Minibinder replacements against a Hyphomonadaceae DUF559 domain-containing protein

The target is a DUF559 domain-containing protein from Hyphomonadaceae.

Target sequence: MTRRPDIHLARNLRQDMNAPEHVAWKALRGLRKYGFPVRRQHPIGGYVADFVVMSAQLVIEIDGSVHGSDGARQADAERQAYLESQGWEVLRIAAGDAMSGDYVFSLVSGKLGL

Starting minibinder: MSAAEEIIRLLREAARTRSIRERARLQQRINRIMQRAGNSVLERAELTRKARAIQAARSPEAKERALREAIEFVRRIQ

All structures and binding effects described here are computed predictions, not measurements.

The first mutant changes binder Ala24 to His, and predicted affinity is far lower than for the starting sequence, which remains the working design. Ala24, in the second helix, lies against target Ala56 and Gln57. With histidine, the binder cannot be placed reliably on the target, which suggests that there is no room for a ring here.

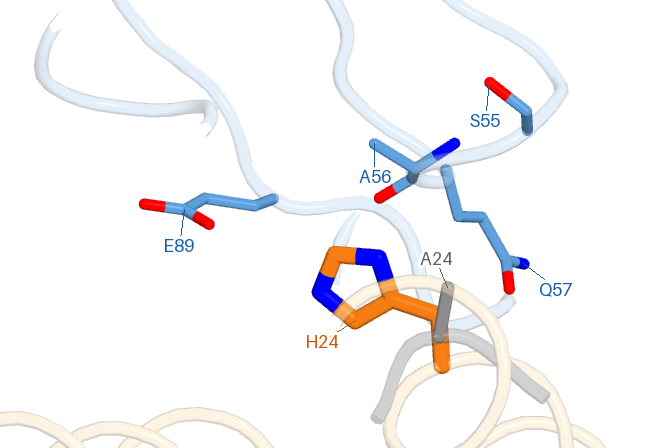
Ala24 to His near target Ala56 and Gln57, with the old side chain gray, the new one orange and target residues blue. Dashes in these pictures mark polar contacts in a single prediction; the text counts only contacts that most of the models share.

Replacing binder Arg44 with Lys is predicted to be beneficial, and this mutant becomes the working design. Arginine at this third-helix position touches target Ser85 and hydrogen-bonds to its backbone. Lysine keeps the contact and the positive charge but loses the hydrogen bond, so the contacts do not explain the gain.

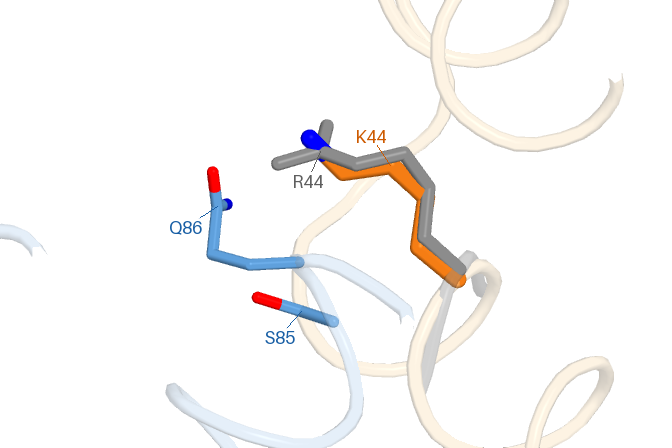
Arg44 to Lys, with target Ser85 and Gln86.

A double mutant, binder Arg21 to Gly and Ala24 to Arg, heavily underperforms the working design in silico. Arg21 hydrogen-bonds to the backbone of target Gly35 and rests on Phe36 and Ser55, while its second-helix neighbor Ala24 meets target Ala56 and Gln57. The mutant has no dependable binding geometry. Removing the side chain at 21, crowding position 24, or both could be responsible.

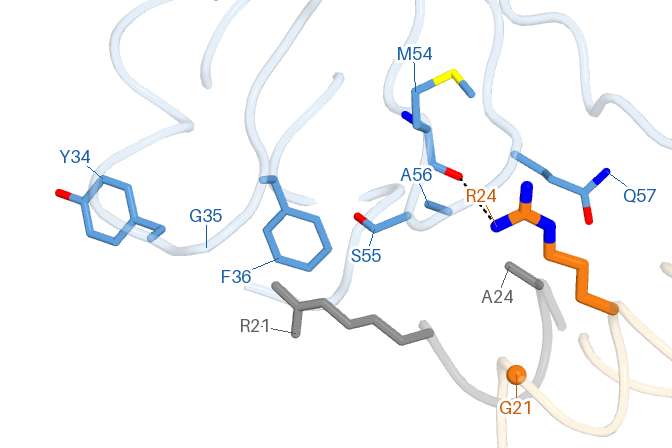
Arg21 to Gly and Ala24 to Arg, with target Gly35, Phe36, Ser55, Ala56 and Gln57.

With binder Val41 to Ile and Lys44 to Asn together, predicted affinity is higher, and both replacements enter the working design. In the third helix, isoleucine keeps valine's contact with target Ser85 and also reaches Tyr82. Asparagine touches Ser85 as lysine does. The extra nonpolar contact may help, but neither replacement can be credited separately.

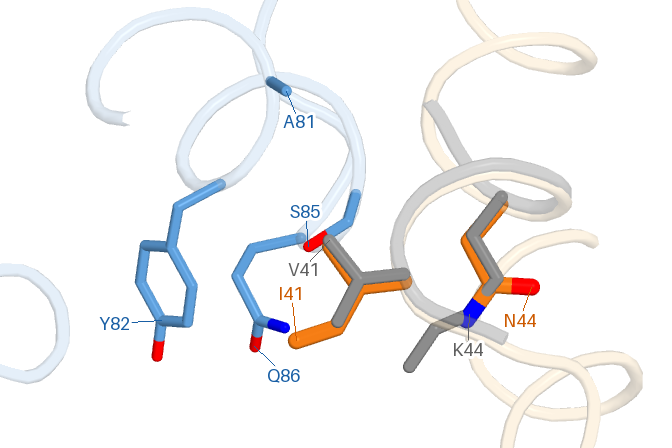
Val41 to Ile and Lys44 to Asn, with target Ala81, Tyr82, Ser85 and Gln86.

Changing binder Ile41 to Gln is predicted to be strongly deleterious. Glutamine still touches target Tyr82 and Ser85, and binder Arg21 gains a hydrogen bond to the backbone of target Tyr34, but binder Ala45 loses contact with target Ala81. A flexible polar side chain probably seats against this target helix less well than a branched hydrocarbon.

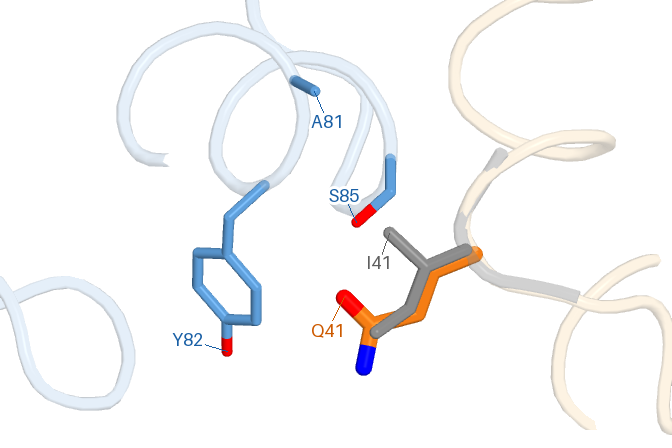
Ile41 to Gln, with target Ala81, Tyr82 and Ser85.

Predicted affinity is much lower when binder Ile20 is changed to Gln. From the second helix, isoleucine nestles against a hydrophobic patch formed by target Phe36, Ala56 and Leu112. Glutamine loses Phe36 and only grazes Ser55, Ala56, Lys111 and Leu112. Its amide is likely a poor match for this nonpolar surface.

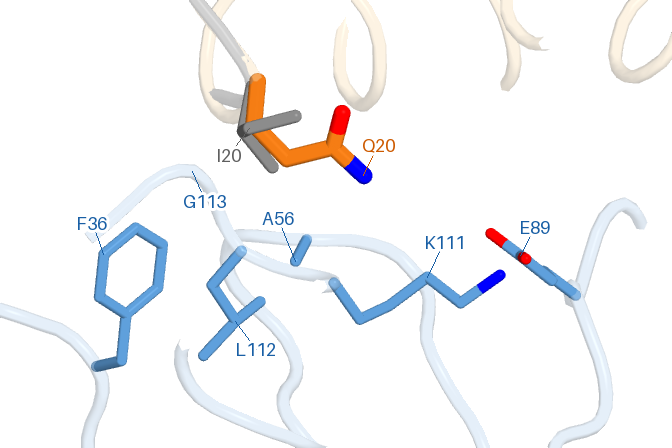
Ile20 to Gln, with target Phe36, Ala56, Lys111 and Leu112.

The binder Thr48 to His mutant underperforms by a wide margin in silico. Threonine, in the third helix, hydrogen-bonds to the backbone of target Glu84 and sits against that residue and Gly87. Histidine touches Ser85 and Gly87 but lacks the hydrogen bond, and binder Gln27 also leaves target Gly87. The ring may be too bulky to lie so close to the target backbone.

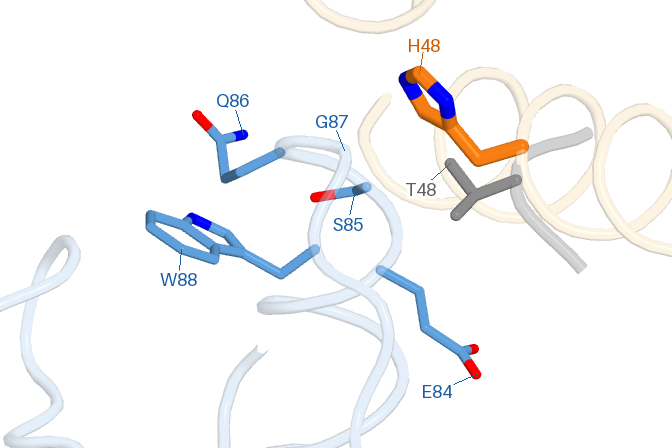
Thr48 to His, with target Glu84, Ser85 and Gly87.

Binder Ile20 to Val outperforms the working design in silico and is carried forward. Valine, one carbon smaller, meets the same target residues: Phe36, Ala56 and Leu112. It preserves the hydrophobic character that glutamine lacks and may fit more comfortably, although the contacts do not show why it is preferred to isoleucine.

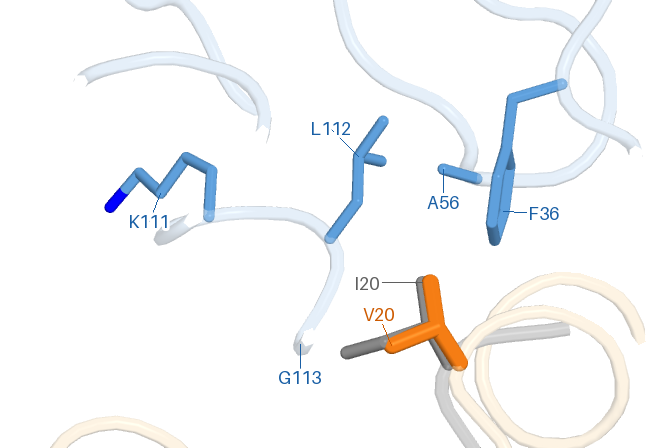
Ile20 to Val, with target Phe36, Ala56 and Leu112.

Combining binder Asn39 to Glu with binder Ala56 to Gly is predicted to be deleterious, and neither is kept. Position 39 is in a loop and position 56 in the third helix, and neither holds a lasting target contact before or after. Glycine might destabilize the helix, but the contacts offer no explanation and the two effects cannot be separated.

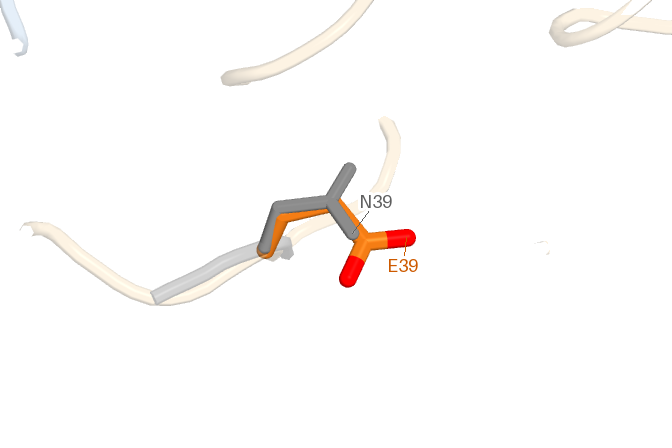
Asn39 to Glu, with no target residue close enough to be drawn.

Binder Arg18 to Pro, together with Arg68 to Glu, leaves predicted affinity about the same, so the working design is unchanged. These positions, in a loop and the fourth helix respectively, make no consistent target contact in either version. That may be why the sizable change in charge matters so little.

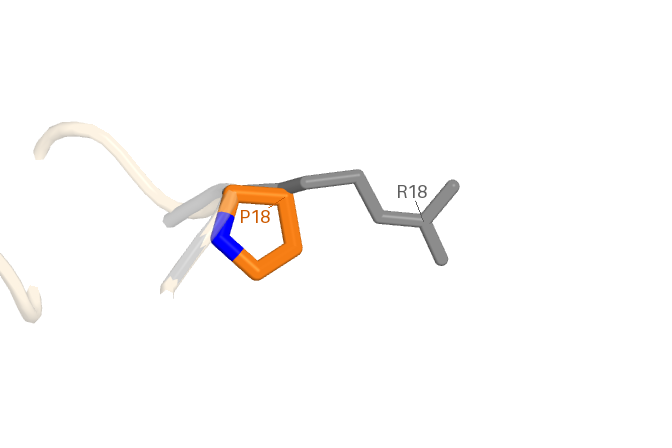
Arg18 to Pro, with no target residue close enough to be drawn.

Shortening binder Arg49 to Ala makes predicted affinity far lower. The arginine extends from the third helix to lie against target Glu84 and form a salt bridge with it. Alanine has neither the reach nor the charge and makes no stable target contact, which points to this ion pair as an important anchor.

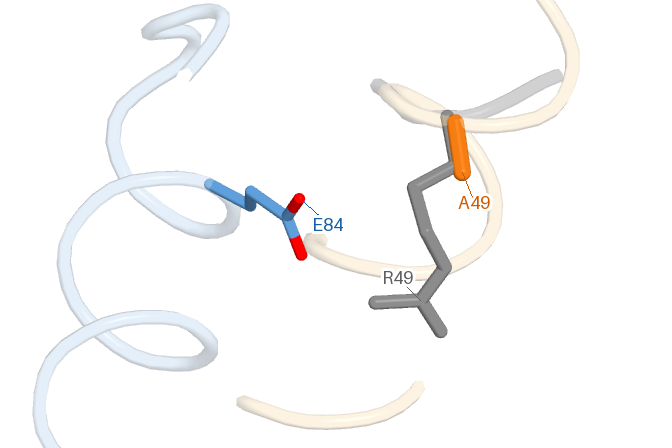
Arg49 to Ala, with target Glu84.

The replacement of binder Leu42 with Glu is predicted to be neutral and is not adopted. Although it follows Ile41 in the third helix, position 42 does not steadily engage the target with either side chain. The new negative charge apparently has little to interact with there.

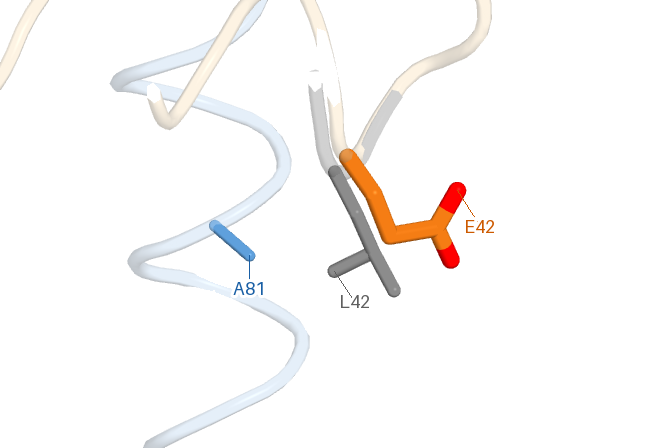
Leu42 to Glu, with target Ala81.

Binder Leu42 to Pro performs about as well as the working design in silico, and leucine stays. Proline likewise forms no persistent target contact. It often disrupts helices, but may be tolerated here because the position is near the start of one.

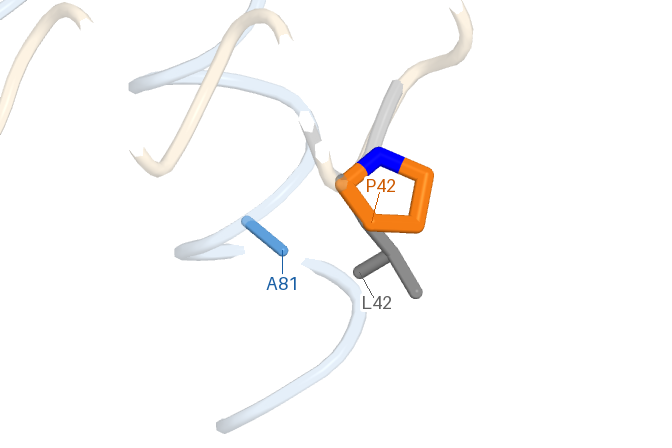
Leu42 to Pro, with target Ala81.

For binder Ile41 to Pro, predicted affinity is sharply lower. Isoleucine in the current working design rests on target Ser85, which proline only brushes. Binder Gln27 also loses target Gly87, and binder Ala45 loses target Ala81. As with glutamine here, the disturbance spreads, suggesting that a branched nonpolar residue helps seat the binder.

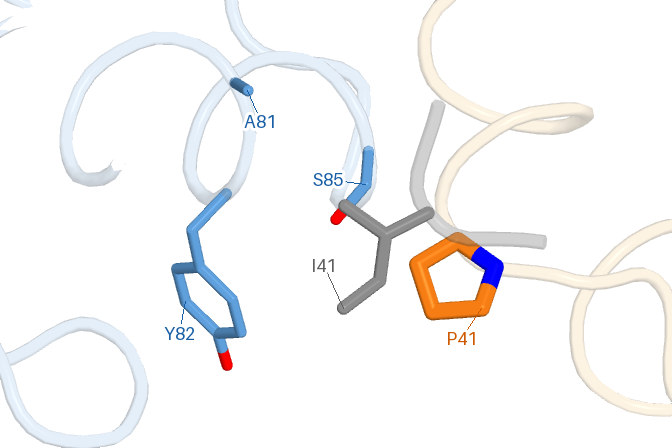
Ile41 to Pro, with target Ala81, Tyr82 and Ser85.

Exchanging binder Arg49 for His is predicted to be highly deleterious. The salt bridge to target Glu84 disappears and no regular contact takes its place. Histidine is shorter than arginine and mostly uncharged at neutral pH, which probably makes it a poor partner for the carboxylate.

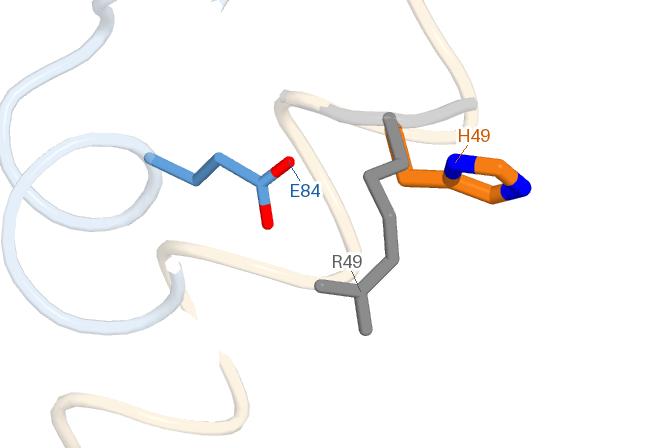
Arg49 to His, with target Glu84.

Binder Arg49 to Val greatly underperforms in silico. Valine makes only glancing contact with target Glu84 and cannot form arginine's salt bridge. Taken with alanine and histidine, this suggests that the position needs length and positive charge.

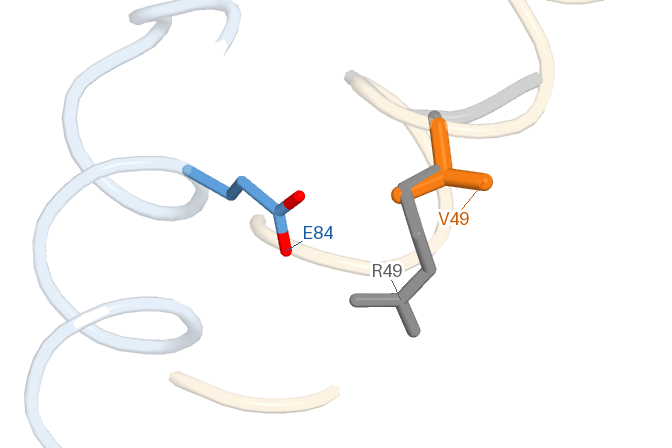
Arg49 to Val, with target Glu84.

Lengthening binder Asn44 to Gln gives a much lower predicted affinity. Both amides touch target Ser85, but in the mutant binder Asn31 loses target Gln86 and Gly87, and binder Gln35 loses its hydrogen bond to the Ser85 backbone. The added methylene may unsettle these second-helix contacts. Length alone is an incomplete explanation, since earlier designs accommodate the longer arginine and lysine.

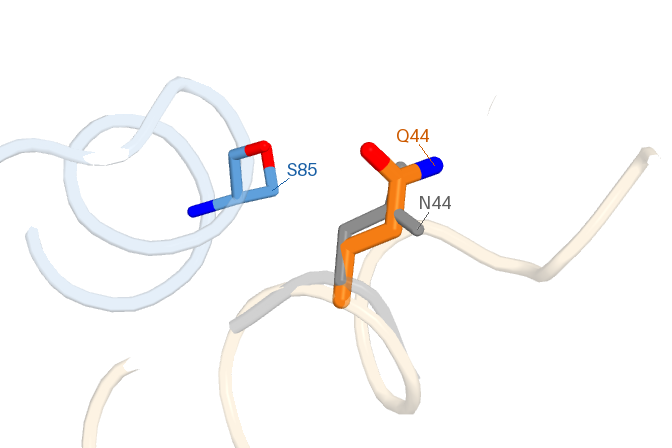
Asn44 to Gln, with target Ser85.

A change of binder Asn31 to Phe is predicted to be severely deleterious. From the second helix, asparagine hydrogen-bonds to the backbone of target Gln86 and touches Gln86 and Gly87. Phenylalanine retains only nonspecific contact with Gln86. Binder Gln27, Gln35 and Ala45 also lose their respective links to target Gly87, Ser85 and Ala81, so the ring probably both removes a polar anchor and pushes the partners apart.

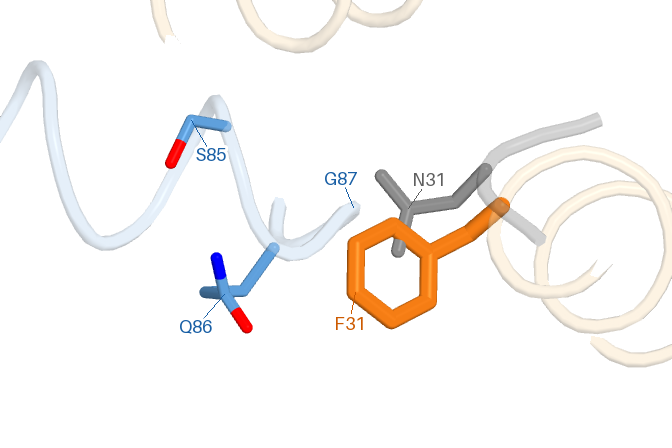
Asn31 to Phe, with target Ser85, Gln86 and Gly87.

The binder Ala24 to Met mutant substantially underperforms in silico. Alanine sits against target Ala56, whereas methionine leaves the binder without a credible placement. Even a flexible nonpolar side chain seems too large, consistent with the histidine and arginine mutants at this position.

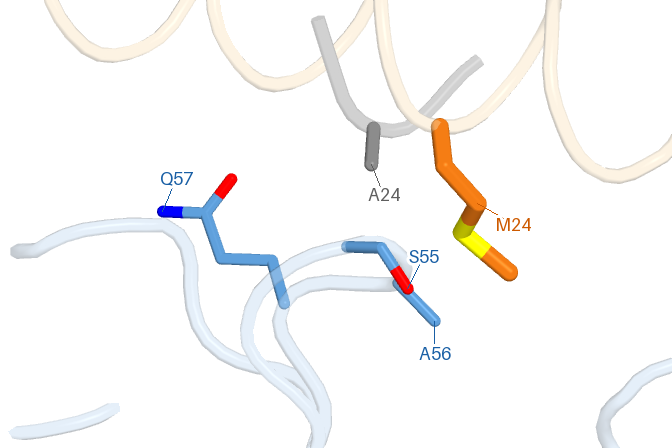
Ala24 to Met, with target Ser55, Ala56 and Gln57.

The best design overall carries Ile20 to Val, Val41 to Ile and Arg44 to Asn, the last by way of lysine. It far outperforms the starting design in silico, and its interface is predicted with confidence.

Final sequence: MSAAEEIIRLLREAARTRSVRERARLQQRINRIMQRAGNSILENAELTRKARAIQAARSPEAKERALREAIEFVRRIQ

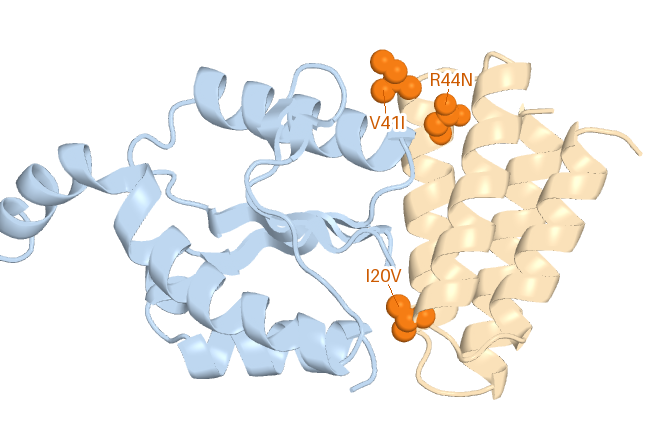
The final complex, with the target pale blue, the binder pale orange and side chains that differ from the start as orange spheres.

The predictions favor a binder that fits closely through its second and third helices. On the second, they favor a compact hydrophobic residue at 20, valine over isoleucine, against target Phe36, Ala56 and Leu112. They also favor a very small residue at 24 and a hydrogen-bonding asparagine at 31, facing the target Gln86 backbone. Binder Arg21, Gln28 and Gln35 add modeled hydrogen bonds to target Gly35, Gln57 and Ser85, respectively, though their individual worth is untested.

On the third helix, the favored pattern is a branched nonpolar residue at 41 and asparagine at 44, both against target Ser85, with threonine at 48 bonded to the target Glu84 backbone and arginine at 49 paired with its side chain. Binder Ala45 lies against the same target helix, and binder Arg52 forms a modeled salt bridge with target Glu89, but neither is tested by replacement.

The predictions argue against bulk at binder positions 24, 31 and 48, glutamine at 20, 41 or 44, proline at 41, and short, uncharged residues at 49. Binder position 42, and 18 and 68 as a pair, tolerate the replacements tried without predicted gain.